Interviewer: The target is 2-amino-4-hydroxy-6-hydroxymethyldihydropteridine diphosphokinase, from Gammaproteobacteria, and the binder is an 88-residue minibinder.

Target sequence: MTELFISIGSNIDRENNFRSALKSLEKLFGSIKVSSLYESESVGFSGAPFYNGVIVLQTDKTLEEAKNYLTAIENEHGRTRNEQKFSSRTLDLDLLLYGNLICPEKNIPRDEIESYAFVLEPLAEIAPTHLHPVKNSSYQDLWAQYDKTDLKQKRIAFSR

Starting binder sequence: NGEERREVGELLERAEAVLAELERHPSDEGFEVLQAEIELVKEAADAAEDEELRKQLEDMVDEMLTAEFKFMRRAPARRQLEARRQRQ

Backbone model:
């Protein structure tokens, strides 16, 4: 069994798409843990603000199998029947970590962990004492050191 | 039709270049170009007579919509980083 960390984001029908994604992940991978959700401030172009979170689960699937399942779930949330030929995407699922694997060519550990608060804050919430495989710092410590100047995101109350 | 195939080929090449530039150098300007290009490729897909060309255009639209969505998700963090660099 390998511990898998997944970043999840949605900006359209956000609660329903989160619940649907969590159900799909549970069906494919079994029991999951999910962080609080965090809302980013709206940017200066069309589109609602994103909810973001981190999901942790255990799997016997390979890295490639896990990535394929995540893509399939995203595709299930980007289709519109009978009304529009092309539908907006509603869900983003990014693989952050696959156990302690270091595979730069596949972006594992994902470089967004250290760069983006919408990844790091929920990751530090759900796995505060886990060590980043390359940095050898806990996510709690990485978050404490993160430059929060002009940070505009907030924790959102959400029940599954 | 050879004219249709050439026109679709040029459009697909331009769309690929827009995607590559946005990935390499994310910017609000590049995002606006991507959004305009999405509409052009959608129009071409709707007008296409050749089924193979239409499918290629539709697949490109799907790829571009995915890139659009990912850009929107990452934009707030990118703007924060840009604002910090400009103060330094």
């Amino acid at each position: 069994m390998t511990e898998l960390f997944i970043s999840i984001g949605s900006n359209i029908d956000r609660e329903n798409n989160f619940r649907s994604a969590l159900k799909s992940l549970e069906k494919l991978f079994g029991s999951i843990k999910v962080s609080s959700l965090y809302e980013s401030e709206s940017v200066g172009f069309s589109g609602a603000p994103f909810y973001n979170g981190v999901i942790v689960l255990q799997t016997d699937k390979t890295l490639e199998e896990a990535k394929n399942y995540l893509t399939a779930i995203e595709n299930e949330h980007g289709r519109t029947r009978n009304e529009q030929k092309f539908s907006s995407r509603t869900l983003d699922l990014d693989l952050l970590l696959y156990g302690n694997l270091i595979c730069p060519e596949k972006n594992i550990p994902r470089d967004e962990i250290e760069s983006y608060a919408f990844v790091l804050e929920p990751l530090a919430e759900i796995a505060p004492t886990h060590l980043h495989p390359v940095k050898n710092s806990s996510y709690q410590d990485l978050w404490a050191q993160y430059d929060k100047t002009d940070l505009k995101q907030k924790r959102i109350a959400f029940s599954r | 039709n050879g004219e249709e195939r050439r026109e679709v080929g040029e459009l697909l090449e331009r769309a690929e270049a827009v995607l590559a530039e946005l990935e390499r150098h994310p910017s609000d300007e590049g995002f606006e170009v991507l959004q305009a290009e999405i509409e052009l490729v959608k129009e071409a897909a709707d007008a296409a007579e050749d089924e193979e060309l239409r499918k290629q255009l539709e697949d490109m639209v799907d790829e571009m919509l995915t890139a659009e969505f990912k850009f929107m998700r990452r934009a707030p963090a990118r703007r924060q980083l840009e604002a910090r660099r400009q103060r330094q």

Designer: Every structure and every outcome here is computed: a prediction model's reading of the interface, not a laboratory measurement.

Interviewer: The first mutant carries two replacements in the binder, Lys42Asp on helix 2 and Arg79Phe on helix 3. How does it fare?

Designer: It is predicted to impair binding badly, so the starting design remains the working design. Before the change, the binder's Lys42 lies against the target's Phe86, and its Arg79 against Val43 and Phe45. Afterwards the model finds no reliable placement for the binder. Asp42 is shorter than lysine and reverses its charge, while Phe79 gives up a charge, but the two arrive together, so neither can be singled out.

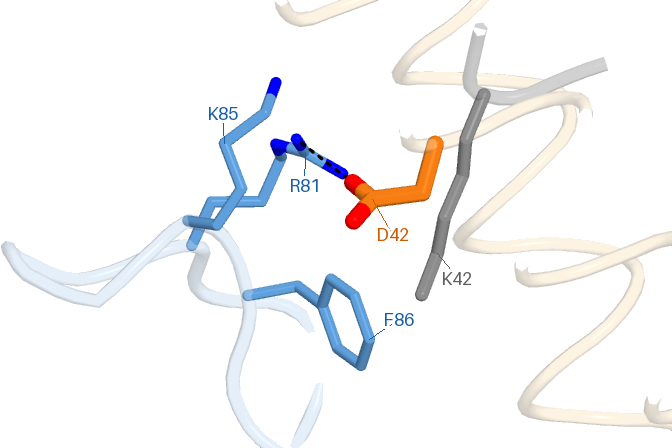
Lys42Asp near the target's Arg81, Lys85 and Phe86, with the old side chain in gray, the new one in orange and target residues in blue. These views use one predicted model apiece and draw its polar contacts as dashes; the text follows the consensus of the predictions, so the two can differ.

Interviewer: Next is Phe69Arg, on helix 3 of the binder.

Designer: The predicted effect is negative, and the replacement is dropped. In the working design, Phe69 sits among the target's Phe50, Arg89, Thr90, Leu91 and Asp92. With Arg69 the model can't place the interface dependably. A likely reason is that arginine swaps an aromatic, greasy side chain for a charged one, and brings that charge close to the target's own Arg89.

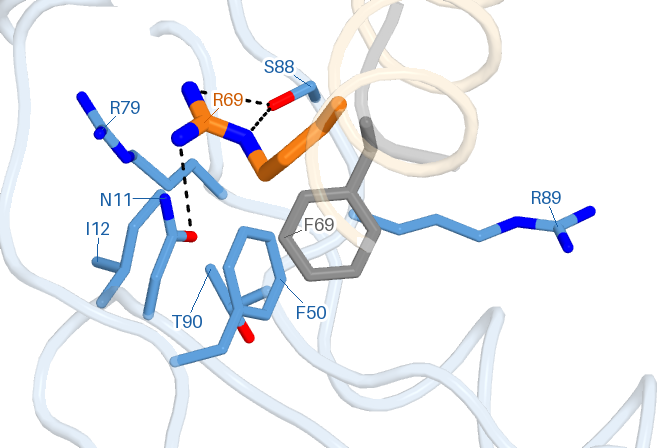
Phe69Arg near the target's Phe50, Arg89 and Thr90.

Interviewer: What about Leu65Glu, also on helix 3?

Designer: This one is predicted to improve binding, and Glu65 is carried forward. Leu65 only grazes the target's Phe86, Ser87 and Arg89, and Glu65 touches Phe86 and Ser87 just as lightly. Elsewhere, the binder's Ala75 gains contact with Val43, while Asp46 and Glu58 lose their salt bridges with the target's Lys85. Those contacts don't account for the gain. Perhaps a charged side chain simply suits a lightly covered spot better than an oily one.

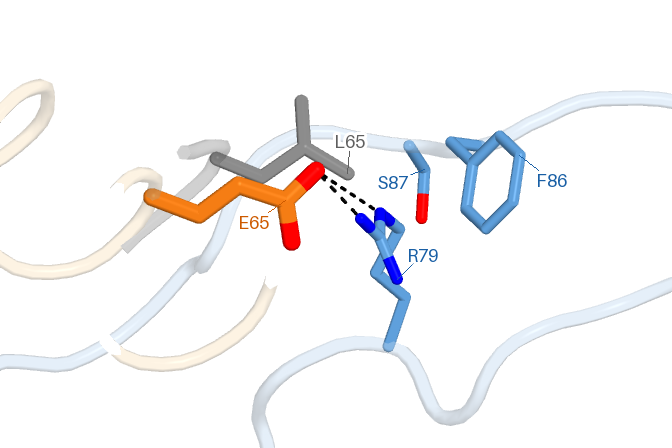
Leu65Glu near the target's Arg79, Phe86 and Ser87.

Interviewer: Now Gln80His, further along helix 3.

Designer: It is predicted to destabilize the complex, so Gln80 stays. The glutamine side chain hydrogen-bonds to the backbone of the target's Thr149 and Asp150 and rests on Asp150 and Leu151. His80 bonds instead to the backbone of Asp147 and leans on Tyr146 and Leu151. The binder's Arg84 also loses its contact with Thr149. Histidine can still hydrogen-bond, but its different shape probably suits this loop less well.

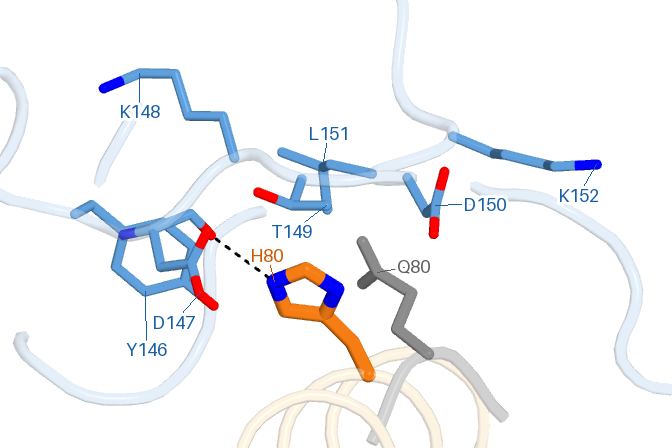
Gln80His near the target's Tyr146, Asp147, Thr149, Asp150 and Leu151.

Interviewer: On helix 2, Asp46Leu?

Designer: The predicted effect is neutral, and the working design keeps Asp46. The aspartate has no lasting contact with the target at this stage. Leu46 does find one, against Gln84 and Phe86, yet the prediction hardly moves. The new greasy contact may be too marginal to matter.

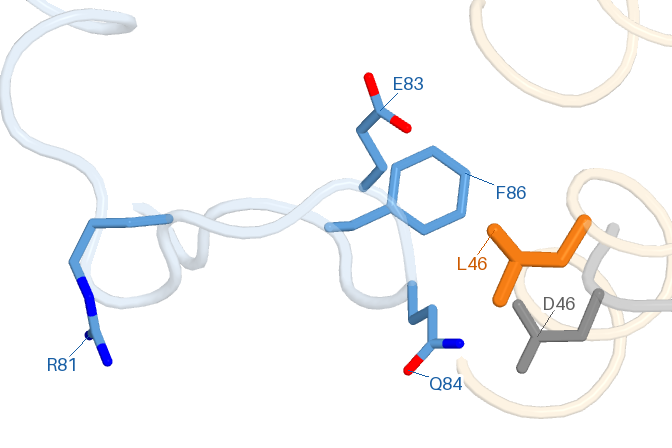
Asp46Leu near the target's Gln84 and Phe86.

Interviewer: Then Arg84Thr, near the end of helix 3.

Designer: Binding is predicted to suffer, and Arg84 is kept. The arginine forms a salt bridge with the target's Asp147, hydrogen-bonds to the backbone of Asp147 and Thr149, and lies against both residues. Thr84 merely brushes Asp147, Thr149 and Asp150. The probable cause is that threonine is short and uncharged, so it can't replace the salt bridge.

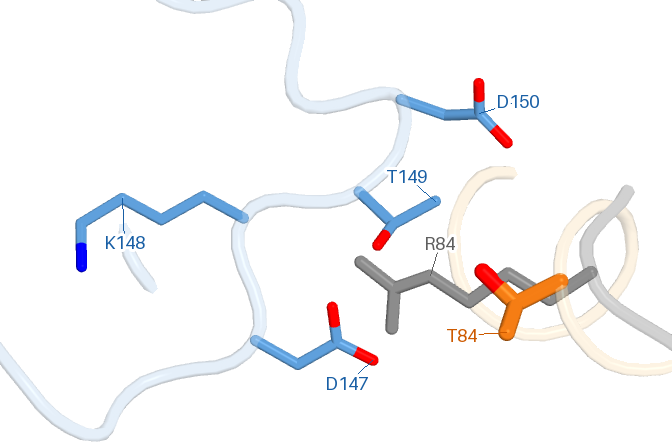
Arg84Thr near the target's Asp147, Thr149 and Asp150.

Interviewer: The next mutant again has two replacements, Val61Tyr and Arg78Tyr, both on helix 3.

Designer: Together they are predicted to impair binding severely, and both are dropped. Neither Val61 nor Arg78 has a steady contact with the target in the working design, and with the two tyrosines the model loses its confident view of the complex. The contacts don't explain so large a drop, and nothing here separates one tyrosine from the other.

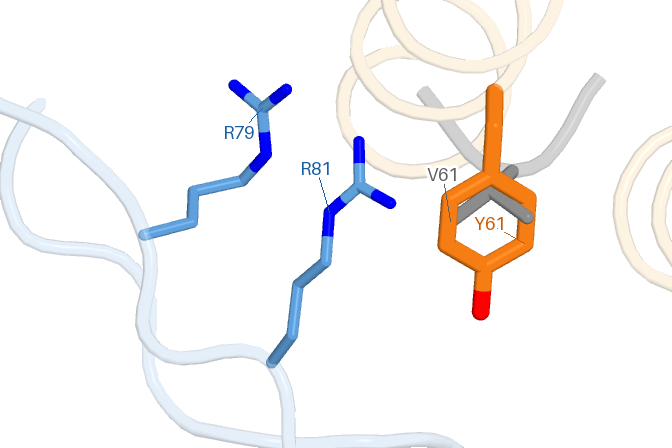
Val61Tyr near the target's Arg79 and Arg81.

Interviewer: What does Ala77Glu do, on the same helix?

Designer: The predicted effect is strongly negative, so Ala77 remains. That small alanine sits against the target's Tyr116. Once it becomes Glu77, no trustworthy arrangement of the two proteins emerges. Glutamate is both larger and charged, and a close contact with an aromatic ring probably has little tolerance for either.

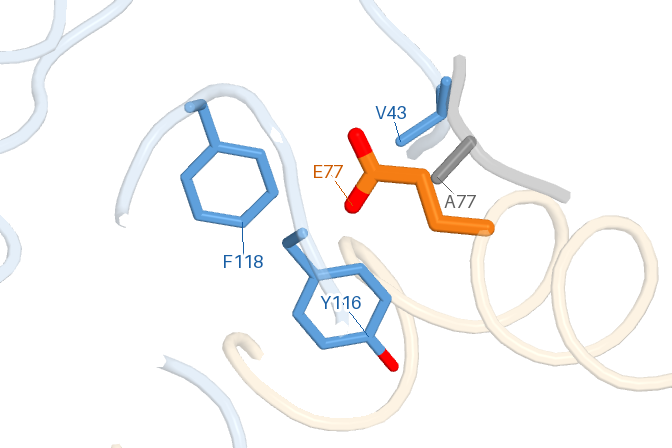
Ala77Glu near the target's Val43, Tyr116 and Phe118.

Interviewer: And Phe71Lys, again on helix 3?

Designer: It is predicted to destabilize the complex by a wide margin, and the working design is unchanged. Phe71 meets the target's Phe45, one aromatic side chain against another. With Lys71 the predicted interface is no longer dependable. The likely loss is that greasy aromatic contact, which a charged, flexible lysine doesn't reproduce.

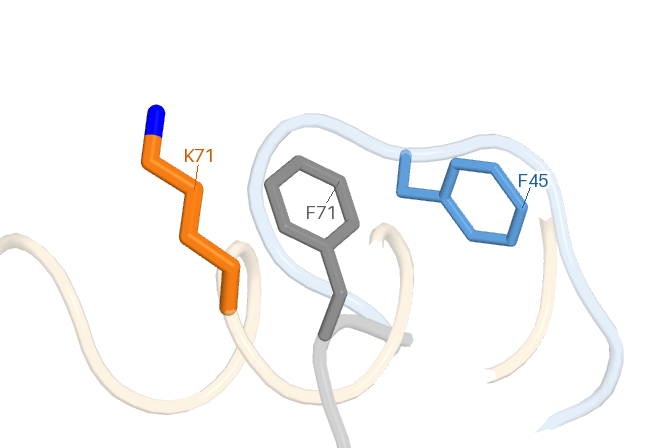
Phe71Lys near the target's Phe45.

Interviewer: Position 46 comes up again, this time as Asp46Glu.

Designer: There is essentially no predicted change, and Asp46 stays in place. Glu46 keeps the negative charge on a slightly longer side chain, but makes only faint contact with the target's Lys85 and Phe86. Since leucine is also neutral here, the position seems tolerant of quite different side chains.

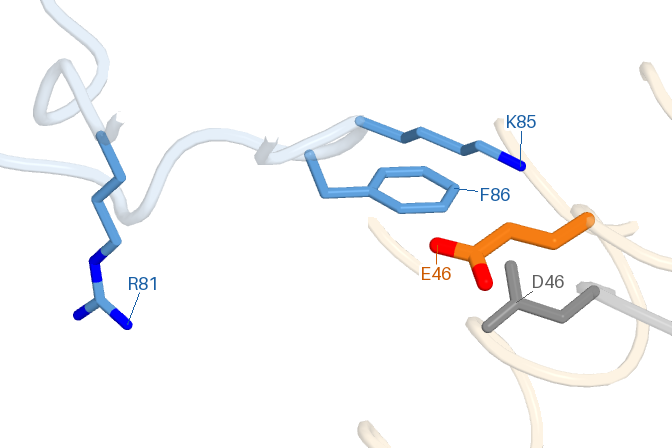
Asp46Glu near the target's Arg81, Lys85 and Phe86.

Interviewer: Next, Asp62Ala, on helix 3.

Designer: It is predicted to impair binding, and Asp62 is retained. The direct contact hardly differs: aspartate and alanine both just reach the target's Arg89. Around them the picture is mixed. Asp46 and Lys70 gain salt bridges with the target's Lys85 and Glu74, while Arg74, Ala75 and Gln80 lose contacts with Phe118, Phe45 and Asp150. One possible reason is that alanine gives up a negative charge near Arg89.

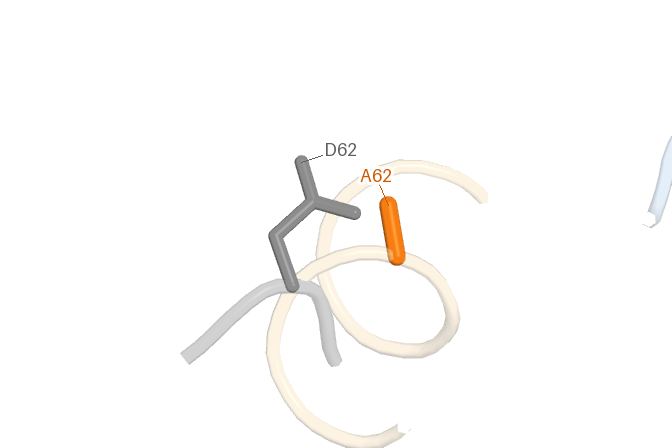
Asp62Ala, with no target residue close enough to be drawn.

Interviewer: The same position changes again in a double mutant, Asp28Glu on helix 2 with Asp62Tyr on helix 3.

Designer: The pair is predicted to stabilize the complex, and both replacements are carried forward. Position 28 has no steady contact with the target before or after. Tyr62, by contrast, hydrogen-bonds to Asn75 and lies against Asn75, Arg79 and Arg89, where Asp62 only skimmed Arg89. A large aromatic side chain with a polar hydroxyl plausibly suits that patch. Still, the two changes come together, so the gain can't be credited to tyrosine alone.

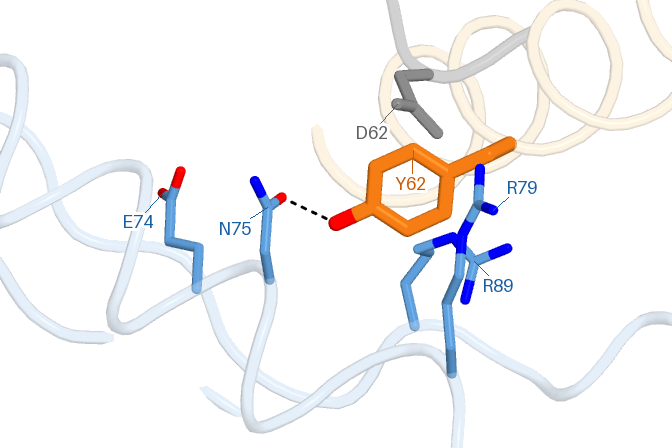
Asp62Tyr near the target's Glu74, Asn75, Arg79 and Arg89.

Interviewer: With Tyr62 now in the working design, what does Tyr62Val do?

Designer: Its predicted effect is strongly negative, so Tyr62 stays. The tyrosine's hydrogen bond to Asn75 and its contacts with Asn75, Arg79 and Arg89 are what is at stake, and with Val62 the model offers no firm pose. Valine is smaller and has no polar group, so it presumably can't fill the same role. Here Glu28 is present throughout, so this comparison does isolate tyrosine against valine.

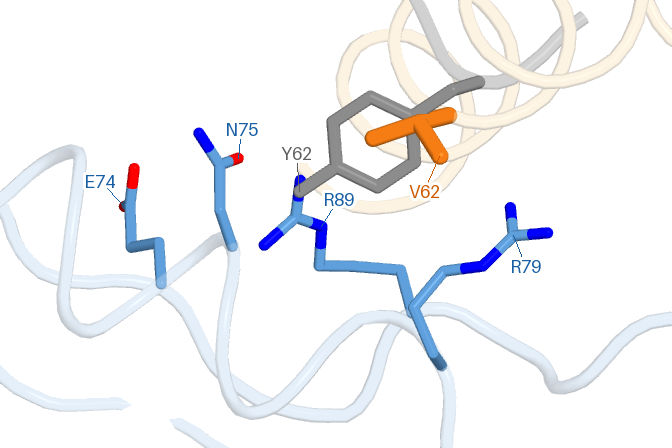
Tyr62Val near the target's Glu74, Asn75, Arg79 and Arg89.

Interviewer: One turn along helix 3, Thr66Asp?

Designer: Binding is predicted to be heavily impaired, and Thr66 is kept. The threonine rests against the target's Arg89. With Asp66, confidence in the interface collapses. That is surprising on charge alone, since aspartate beside arginine should attract, so the contacts leave this result unexplained.

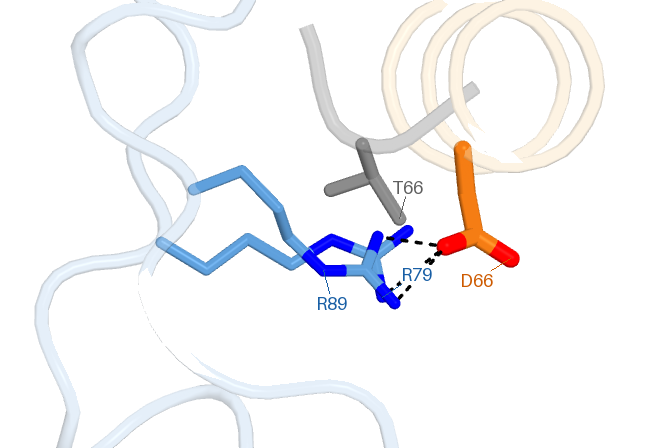
Thr66Asp near the target's Arg79 and Arg89.

Interviewer: And Pro76Thr, on helix 3?

Designer: It is predicted to improve binding, and Thr76 joins the working design. Pro76 makes only slight contact with the target's Glu41, Ser42 and Val43. The side chain of Thr76 hydrogen-bonds to the backbone of Glu41 and Val43 and also lies against Lys152, which the binder's Gln80 now touches too. The likely advantage is threonine's hydroxyl, because proline's side chain has no group that can hydrogen-bond.

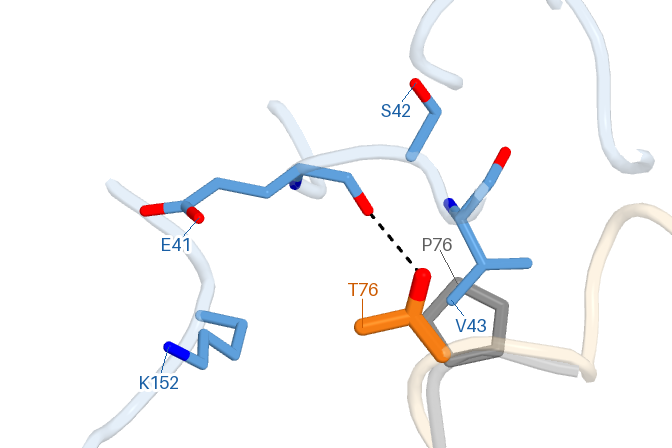
Pro76Thr near the target's Glu41, Ser42, Val43 and Lys152.

Interviewer: So which design ends up best?

Designer: The last working design, which carries Asp28Glu, Asp62Tyr, Leu65Glu and Pro76Thr. It is predicted to bind far better than the starting design, with a confident interface.

Final binder sequence: NGEERREVGELLERAEAVLAELERHPSEEGFEVLQAEIELVKEAADAAEDEELRKQLEDMVYEMETAEFKFMRRATARRQLEARRQRQ

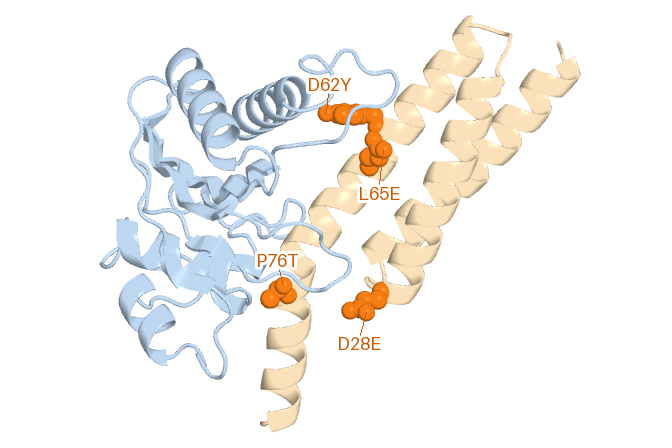
The whole final complex, with the target in pale blue, the binder in pale orange and the side chains that differ from the start as orange spheres.

Interviewer: What does this target want from a binder?

Designer: The predictions favor a helix 3 that carries most of the interface. They favor aromatic side chains at 69, for the pocket around Phe50 and Leu91, and at 71, against Phe45; a charged replacement fails at each. Position 77 wants something small beside Tyr116, not glutamate. At 62, tyrosine looks best, reaching Asn75 and Arg79, although its gain over aspartate arrives together with Asp28Glu; alanine and valine both do poorly. Thr76 offers a hydroxyl to the loop at Glu41 and Val43. Gln80 and Arg84 serve the loop from Asp147 to Lys152 better than histidine and threonine do.

In the final model, Lys70, Arg73 and Arg74 also form salt bridges with the target's acidic Asp92 and Asp94, a sensible pairing of charges, though no mutant tests them. Thr66 is best left alone, at least as far as aspartate goes, and Glu65 is preferred to leucine for reasons the contacts don't show. Position 46 is forgiving. For 42, 61, 78 and 79, the failures come only in pairs, so the caution there belongs to the combinations, not to any single replacement.